The target is a BON domain-containing protein from Alphaproteobacteria, possibly one domain of a longer chain. The binder is an antibody Fv, with residues numbered sequentially along its heavy and light chains.

Target sequence: MDNITSKVGDAISDTTITTKIKAKLAADSIASAYNISVETNQGVVTVSGKAPNQEAVDRTINIVKDTDGVREVKNNLTIQD

Starting antibody: VH: QVQLQESGPGLVKPSQTLSLSCTVSGGSVTDSRYKWSWIRQYPGKGLEWIGYIRYDISTNYNPSLKSRITISQHTSENQFSLKLNSVTVADTAVYYCARTPTGGGGVGAFDIWGQGTMVTVSS VL: QSVLTQPPSASGSPGQSVTISCTGTSSGDLGLDQVSWYQHHPGKAPKLIISEVSKRPSGVPDRFSGSKSGNTASLTVSGLQAEDEAEYYCSSTDILDRGVFGGGTKLTVL

Structure prediction before any mutation:
């Protein structure tokens, strides 16, 4: 095919992935209820925060892994006692 | 090499449910590199994205249609399906299934399309 | 609601170049770095001709090219031929990974 150029279209950027994830989490009624930190490096997303329960953890991780460009999710969420 | 083919009834009565299937050949509907989409075209008008399903059965739908849509995976037949409830004449269209990469080159593009199937909603 | 705006029509003579625009809303929430373009001849399936702004899939002639600037993506068809007469659609995904199509541009070859 092509090429070698350094054009924007070679892969979805980490900044775009992070922005999509934050928008999806903010739009979700469960995930938006607590503070979530998201960092993306080469498609690997690290998710941190103190979730209210396991349902919130599961919901958050599913939203993150279902985002275009995400290659792997590192789950650093903990459940608040 | 990967091919998509739509199937389903060509005529549906108003208020009924439109049901379509898309058969994947030369590939797998469970391939995590791809999501599987439905798109339609109204007579004499443009294309409209309906929604997609991923290998883990998560879905994403056009907000204007969300309350009426179900997209499902049927692994044993290597198919995915569209159900659209409560149809009206406004749902008359050619319906296409399509494949979309989730990562790497071509993310977000519909790189393989079925031939399309015409669905008419009429009394 | 995210919207991609295209001119409804465009035209050119054989051998000339035609550019079709695809403009996102001022809210800028569409990922124009993922813009794709489709050629649609009546009675056939749409065909992907440009992905990721400027990438041509295998088998697409190099006279089809894509670019973007700011909030506008462009498809250029150079060396226009009779078979290029078709409808052309841009597409992108919104911030929630939902698909969006432009309204389409009918290209006429004079």

The site spans helices and their adjoining loops. On one side, target lysines K20 and K24 sit among T19, A23 and A27. On the other, a helix carrying N62, K65 and D66 runs into a loop with D68 and G69. Another loop contributes D10 and I12.

Nothing here was measured: every structure and outcome is a computed prediction. A script picks the mutations, and each variant is built on and compared with the baseline, the best design up to that point.

## Light S58→N

With light S58→N, predicted binding is essentially unchanged. Neither serine nor asparagine makes a lasting target contact from this CDR-L2 position, so there is little to gain or lose. The starting design remains the baseline.

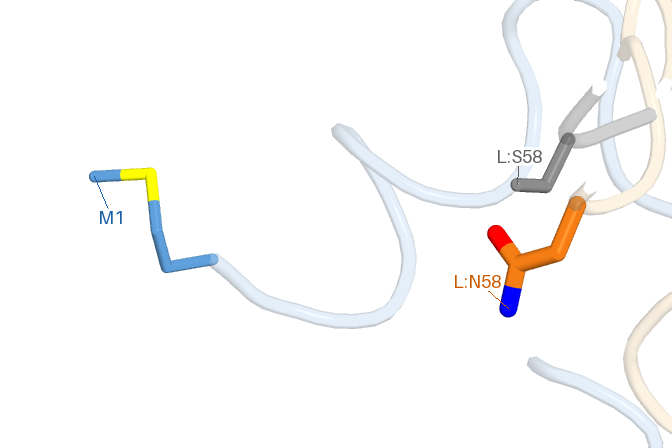
Light S58→N near target M1, with the old side chain in gray, the new one in orange and target residues in blue. Dashes in these pictures mark polar contacts in a single prediction; some don't hold up in repeat predictions, and the text doesn't count them.

## Heavy S58→N + light D33→K

Heavy S58→N + light D33→K ranks far lower, and the model can no longer settle on a placement for the antibody. In the baseline, heavy S58 in CDR-H2 only grazes target D66, while light D33 in CDR-L1 brushes G9 and T16. Such faint contacts do not explain the result. Reversing a charge near the target's lysines could be costly, but the effects of the two mutations cannot be separated.

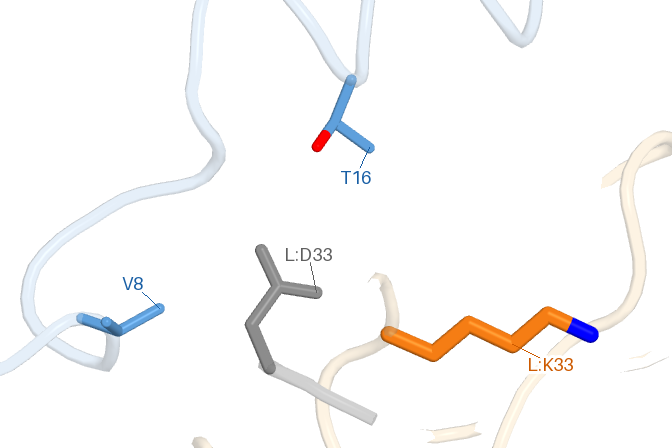
Light D33→K with target V8 and T16, the variant overlaid on the baseline pose.

## Light R56→K

Light R56→K leaves the ranking about where it was. The pose shifts, but this CDR-L2 residue keeps its positive charge and has no stable contact with the target before or after. The baseline keeps arginine.

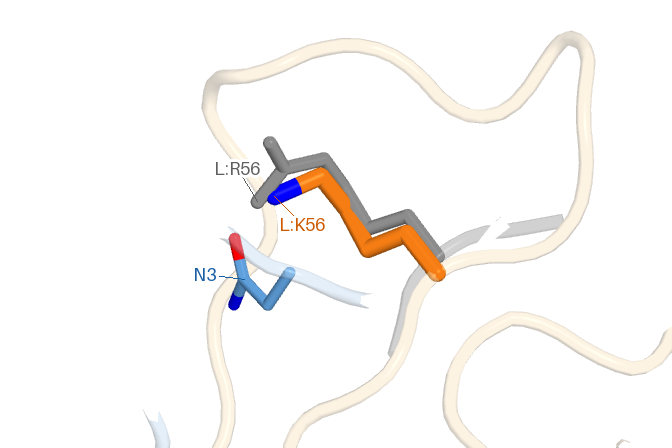
Light R56→K near target N3, with the old binder overlaid on the new pose.

## Light D97→Y

Light D97→Y makes a much poorer predicted binder, with no reliable pose. The CDR-L3 aspartate forms salt bridges with target K20 and K24 and a hydrogen bond to the backbone of D68, although it also lies near that residue's negative charge. Tyrosine is neutral and far bulkier. The likely lesson is that pairing with the lysines is worth much more than escaping the neighboring acid.

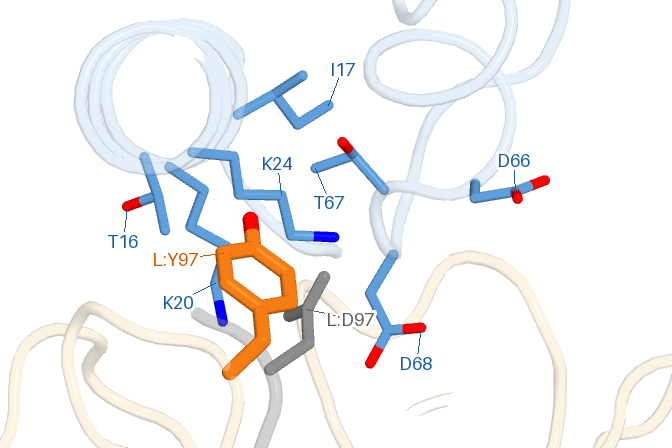
Light D97→Y overlaid on the baseline pose, with target residues including K20, K24 and D68.

## Light D94→G + I95→Q

The modelled interface deteriorates sharply with light D94→G + I95→Q, and no convincing complex emerges. In the baseline, D94 hydrogen-bonds to target K20 through its backbone, and I95 rests against T19, K20 and A23. Glycine could loosen CDR-L3, while glutamine puts a polar group where a hydrophobic side chain lay against the helix. Either or both may be responsible.

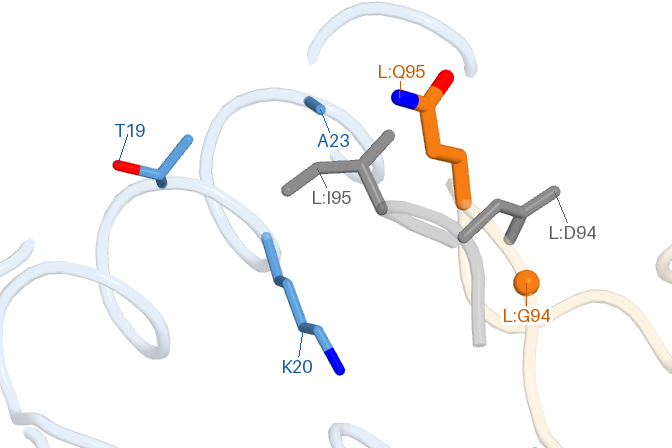
Light D94→G + I95→Q with target T19, K20 and A23.

## Heavy R54→H

Heavy R54→H ranks higher and becomes the baseline. The CDR-H2 arginine made a salt bridge with target D66 and a hydrogen bond to the backbone of K65. Histidine gives these up and simply lies against D66.

The pose shifts as well. Heavy Y55 gains a hydrogen bond to target K65, and a backbone hydrogen bond between heavy G104 and target V70 replaces the one between heavy T102 and target G69. The shorter side chain may let the surrounding loops seat better, enough to outweigh a lost salt bridge.

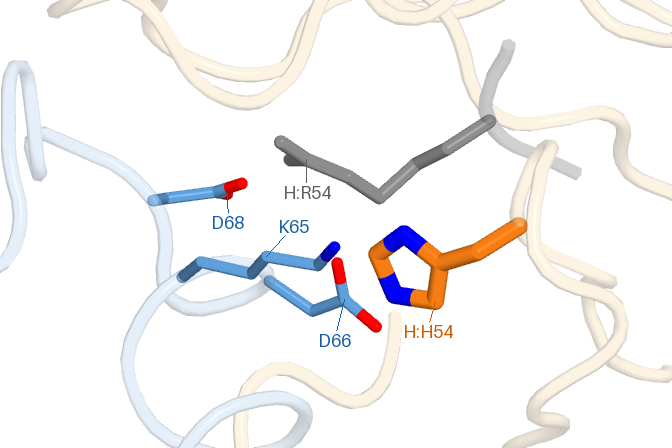
Heavy R54→H with target K65, D66 and D68.

## Heavy V107→P

Predicted binding is weaker with heavy V107→P. In the current baseline, this CDR-H3 valine nestles against target I12, a natural pairing of hydrophobic side chains. Proline does not maintain that contact, perhaps because its ring changes both the residue's reach and the shape of the loop. Valine stays.

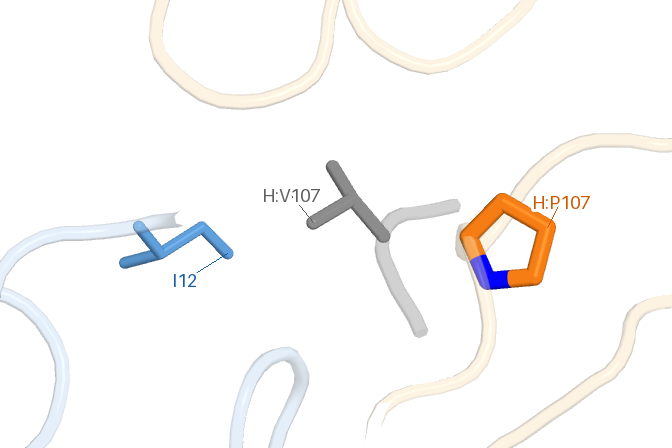
Heavy V107→P with target I12.

## Light D33→N + T93→I

Light D33→N + T93→I is computed to be strongly unfavorable, leaving the pose uncertain. D33 now only skims target A11 and S13, while T93 in CDR-L3 hydrogen-bonds to K20. Asparagine removes a negative charge, and isoleucine replaces a hydroxyl with hydrocarbon. Both could make the light chain less welcoming to the target's lysines, though neither is tested alone.

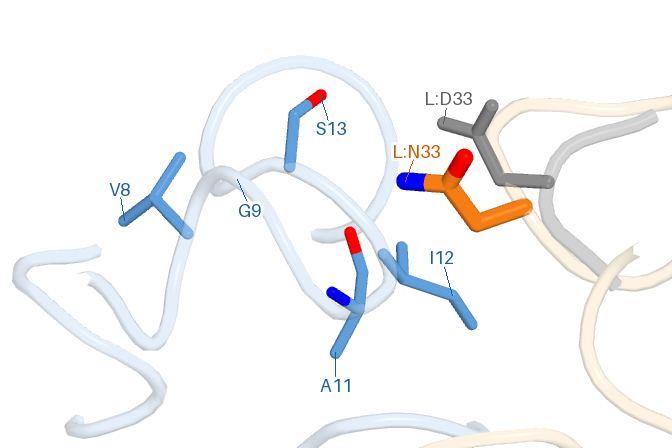
Light D33→N overlaid on the baseline pose, with target residues including A11, I12 and S13.

## Heavy G104→Y

Heavy G104→Y makes no clear difference to predicted binding. The glycine's backbone hydrogen bond with target V70 gives way to tyrosine contacts with A11 and R71. This part of CDR-H3 apparently has room for a large ring, but the exchange looks even and is not carried forward.

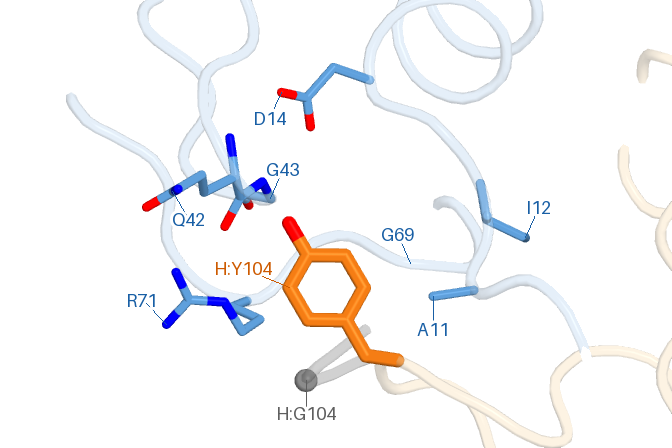
Heavy G104→Y with target residues including A11 and R71, the old binder overlaid on the new pose.

## Heavy T102→D + G105→E

Heavy T102→D + G105→E ranks about level with the baseline. Position 102 goes from lightly touching target D66 and D68 to a backbone hydrogen bond with G69, while bringing a negative charge close to D68. Position 105 loses its backbone bond with V70, and the glutamate finds no regular partner.

Elsewhere, heavy D56 gains a salt bridge with target K65 and light Q34 a hydrogen bond to D68, while heavy Y55 and G104 lose their bonds to K65 and V70. Gains and losses seem to cancel, and the baseline stands.

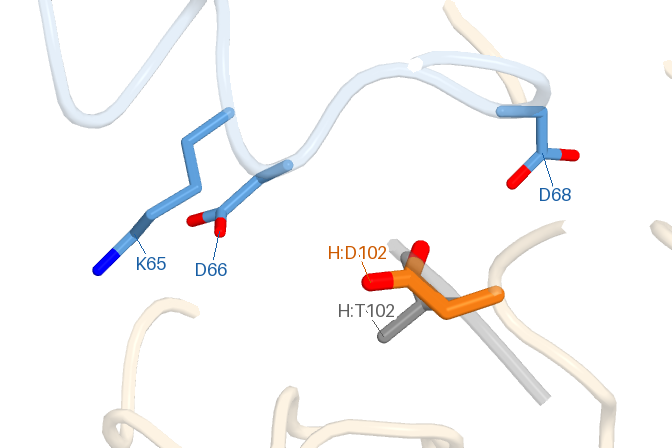
Heavy T102→D with target K65, D66 and D68.

## Light T93→I + D97→Y

Light T93→I + D97→Y is a far poorer predicted binder, which the model cannot place with any certainty. The pair removes the threonine that hydrogen-bonds to target K20 and the aspartate that bridges K20 and K24. D97→Y was already very damaging alone in the starting design, so this variant says little about isoleucine at 93.

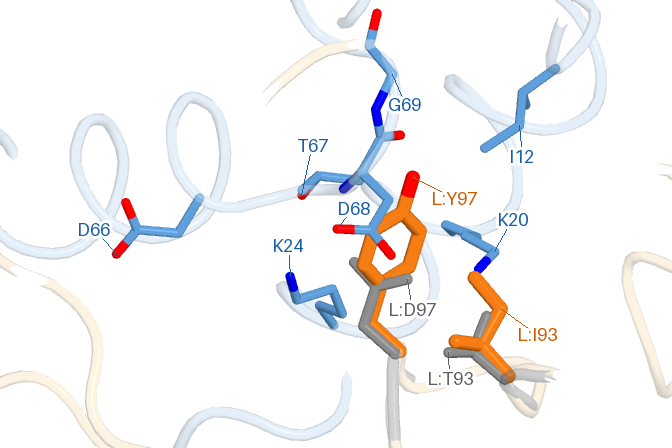
Light T93→I + D97→Y overlaid on the baseline pose, with target residues including K20, K24 and D68.

## Heavy G108→E

With heavy G108→E, the modelled interface deteriorates. The CDR-H3 glycine sits just within reach of target D68. Glutamate presses against that residue, bringing like charges together, and the pose shifts. Repulsion, crowding or both probably outweigh the added contact, so glycine remains.

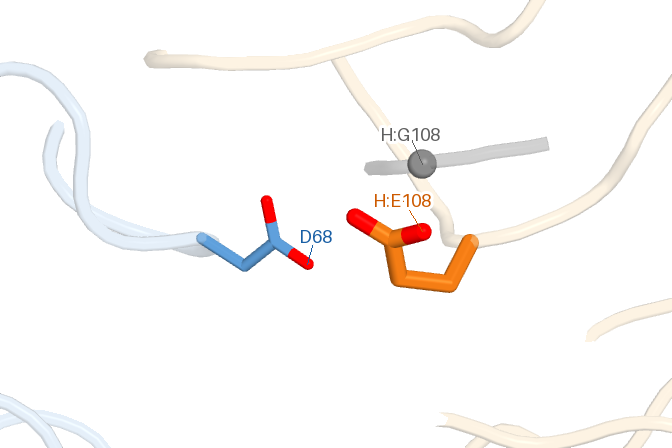
Heavy G108→E with target D68.

## Light G31→D + D97→E

Predicted binding is stronger with light G31→D + D97→E, and both mutations enter the baseline. In CDR-L1, a glycine with no regular contact becomes an aspartate that forms a salt bridge with target K20. At 97, glutamate keeps the salt bridges to K20 and K24 and the hydrogen bond to the D68 backbone, and now also leans against K20 and T67.

Heavy G103 gains a backbone hydrogen bond with target G69, while light T93 loses its bond to K20. Surrounding the lysines with acids is a plausible source of the gain, but the credit belongs to the pair.

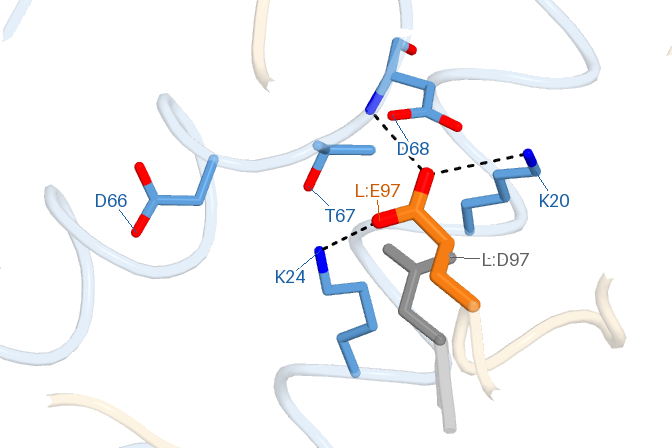
Light D97→E with target K20, K24, D66, T67 and D68.

## Heavy D56→E

The modelled interface improves with heavy D56→E, which becomes the new baseline. The CDR-H2 aspartate hydrogen-bonded to target N62 but sat close to the like charge of D66. Glutamate makes only glancing contact with N62 and no longer has that close encounter with D66.

In the shifted pose, heavy K35 settles against target D66 and hydrogen-bonds to its backbone, though it also nears the positive K24. Heavy H54 stops resting against D66, and heavy Y55 lets go of K65. The benefit may come from relieved repulsion and this rearrangement, since the glutamate itself does so little.

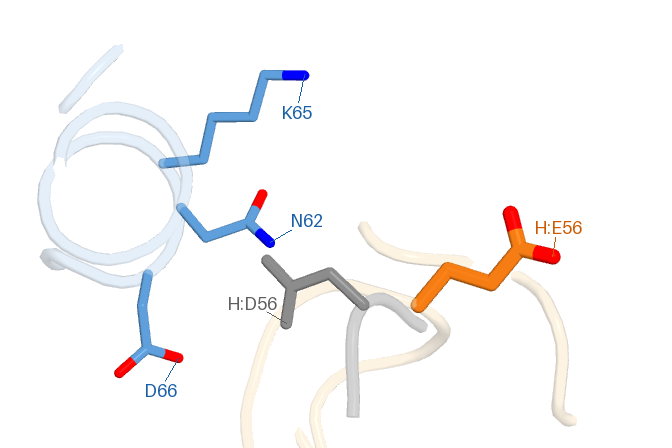
Heavy D56→E with target N62, K65 and D66.

## Heavy K35→N

Heavy K35→N ranks far below the baseline. The CDR-H1 lysine forms salt bridges with target D66 and D68, along with its bond to the D66 backbone. Asparagine, shorter and neutral, holds on to none of these.

The pose moves: heavy I57 loses its packing against target N62 and K65, and heavy T102 its backbone bond with G69. A new hydrogen bond from heavy S58 to D66 does not compensate. The lysine appears to anchor the heavy chain on the acidic patch, and it stays.

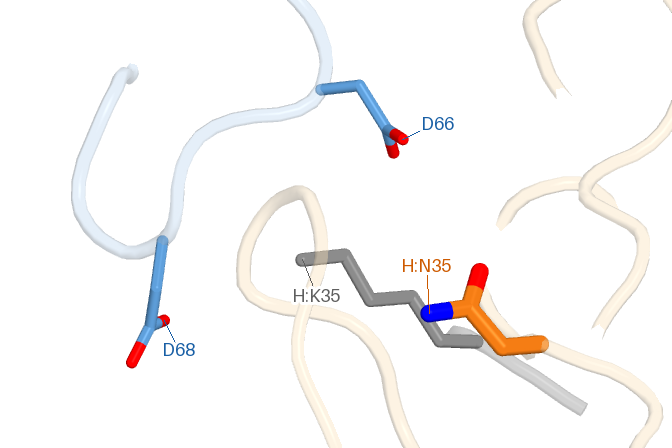
Heavy K35→N with target D66 and D68.

## Heavy E56→A

Predicted binding holds about steady with heavy E56→A. Alanine grazes target N62 just as glutamate does, and heavy H54 again rests against D66. This suggests that the earlier gain at 56 came from removing aspartate, with no special need for glutamate. The baseline keeps E56.

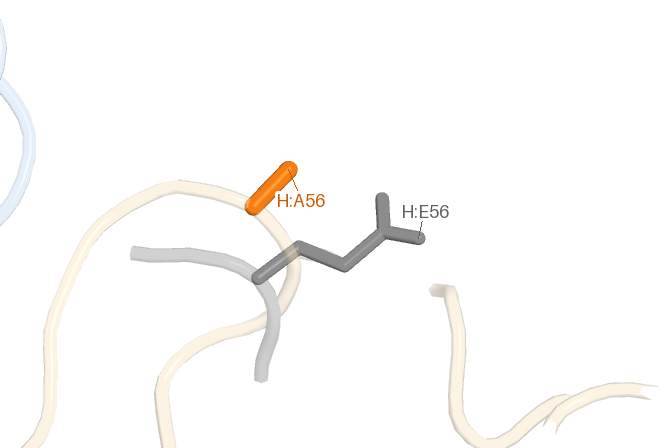
Heavy E56→A, with no target residue near enough to be drawn.

## Heavy H54→K + I57→Q

Heavy H54→K + I57→Q is computed to be highly unfavorable. Position 54 trades histidine's hydrogen bond to target D66 for one from lysine to the K65 backbone. Neighboring I57 lay across N62, K65 and D66, with a backbone hydrogen bond to N62, whereas glutamine makes no lasting contact.

Heavy K35 also loses its packing and backbone bond with target D66, while heavy S58 gains a hydrogen bond there. Lost isoleucine packing and a long cation back at 54 are both plausible causes, and this variant cannot distinguish them.

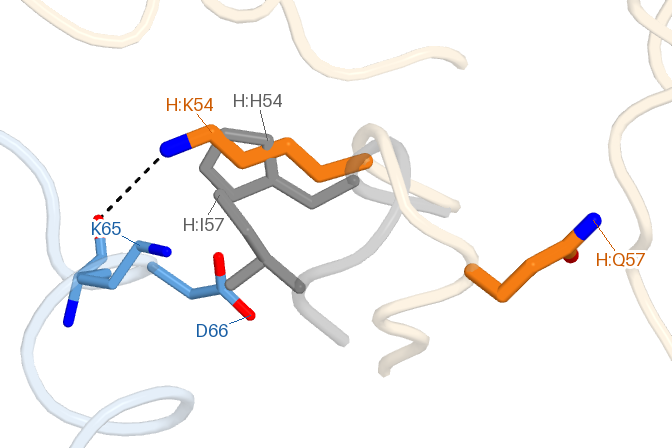
Heavy H54→K + I57→Q with target K65 and D66, the old binder overlaid on the new pose.

## The final design

The best design overall carries heavy R54→H + D56→E and light G31→D + D97→E. It ranks far higher than the start, and its interface is predicted with confidence.

Final antibody: VH: QVQLQESGPGLVKPSQTLSLSCTVSGGSVTDSRYKWSWIRQYPGKGLEWIGYIHYEISTNYNPSLKSRITISQHTSENQFSLKLNSVTVADTAVYYCARTPTGGGGVGAFDIWGQGTMVTVSS VL: QSVLTQPPSASGSPGQSVTISCTGTSSGDLDLDQVSWYQHHPGKAPKLIISEVSKRPSGVPDRFSGSKSGNTASLTVSGLQAEDEAEYYCSSTDILERGVFGGGTKLTVL

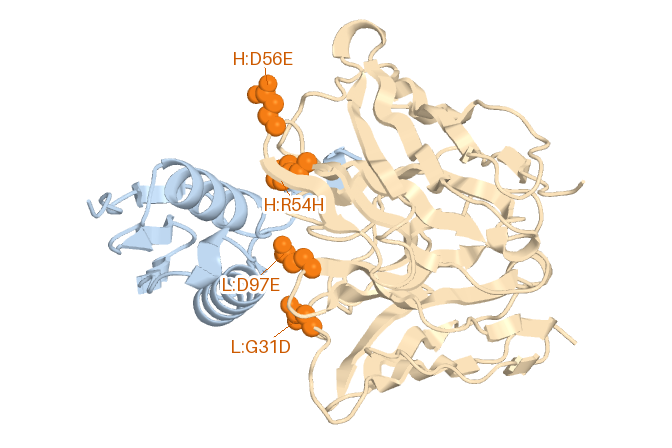
The final complex, with the target in pale blue, the binder in pale orange and side chains that differ from the start as orange spheres.

## What this target wants

The predictions favor a binder that answers each charged patch with the opposite charge. Target K20 and K24 call for an acid at light 97, and the best design pairs glutamate there with aspartate at light 31. Target D66 and D68 call for lysine at heavy 35. More positive charge is not automatically better: at heavy 54, histidine is preferred to arginine and joins heavy Y52 in hydrogen bonding to D66.

Around these charges, the model favors hydrophobic packing. Light I95 and L96 cover the target helix around A23, heavy I57 lies over N62 and K65, and heavy V107 meets I12. Of these, only V107 is tested alone.

The changes to avoid, as computed, are neutral replacements for heavy K35 or the acid at light 97, proline at heavy 107, and acids crowded against the target's own, as with aspartate at heavy 56 or glutamate at heavy 108. Changes to light D33, T93 and D94 deserve caution, although they fare badly only in pairs and are never tried singly. The swaps tried at light 56, light 58 and heavy 104 are tolerated but bring no predicted gain.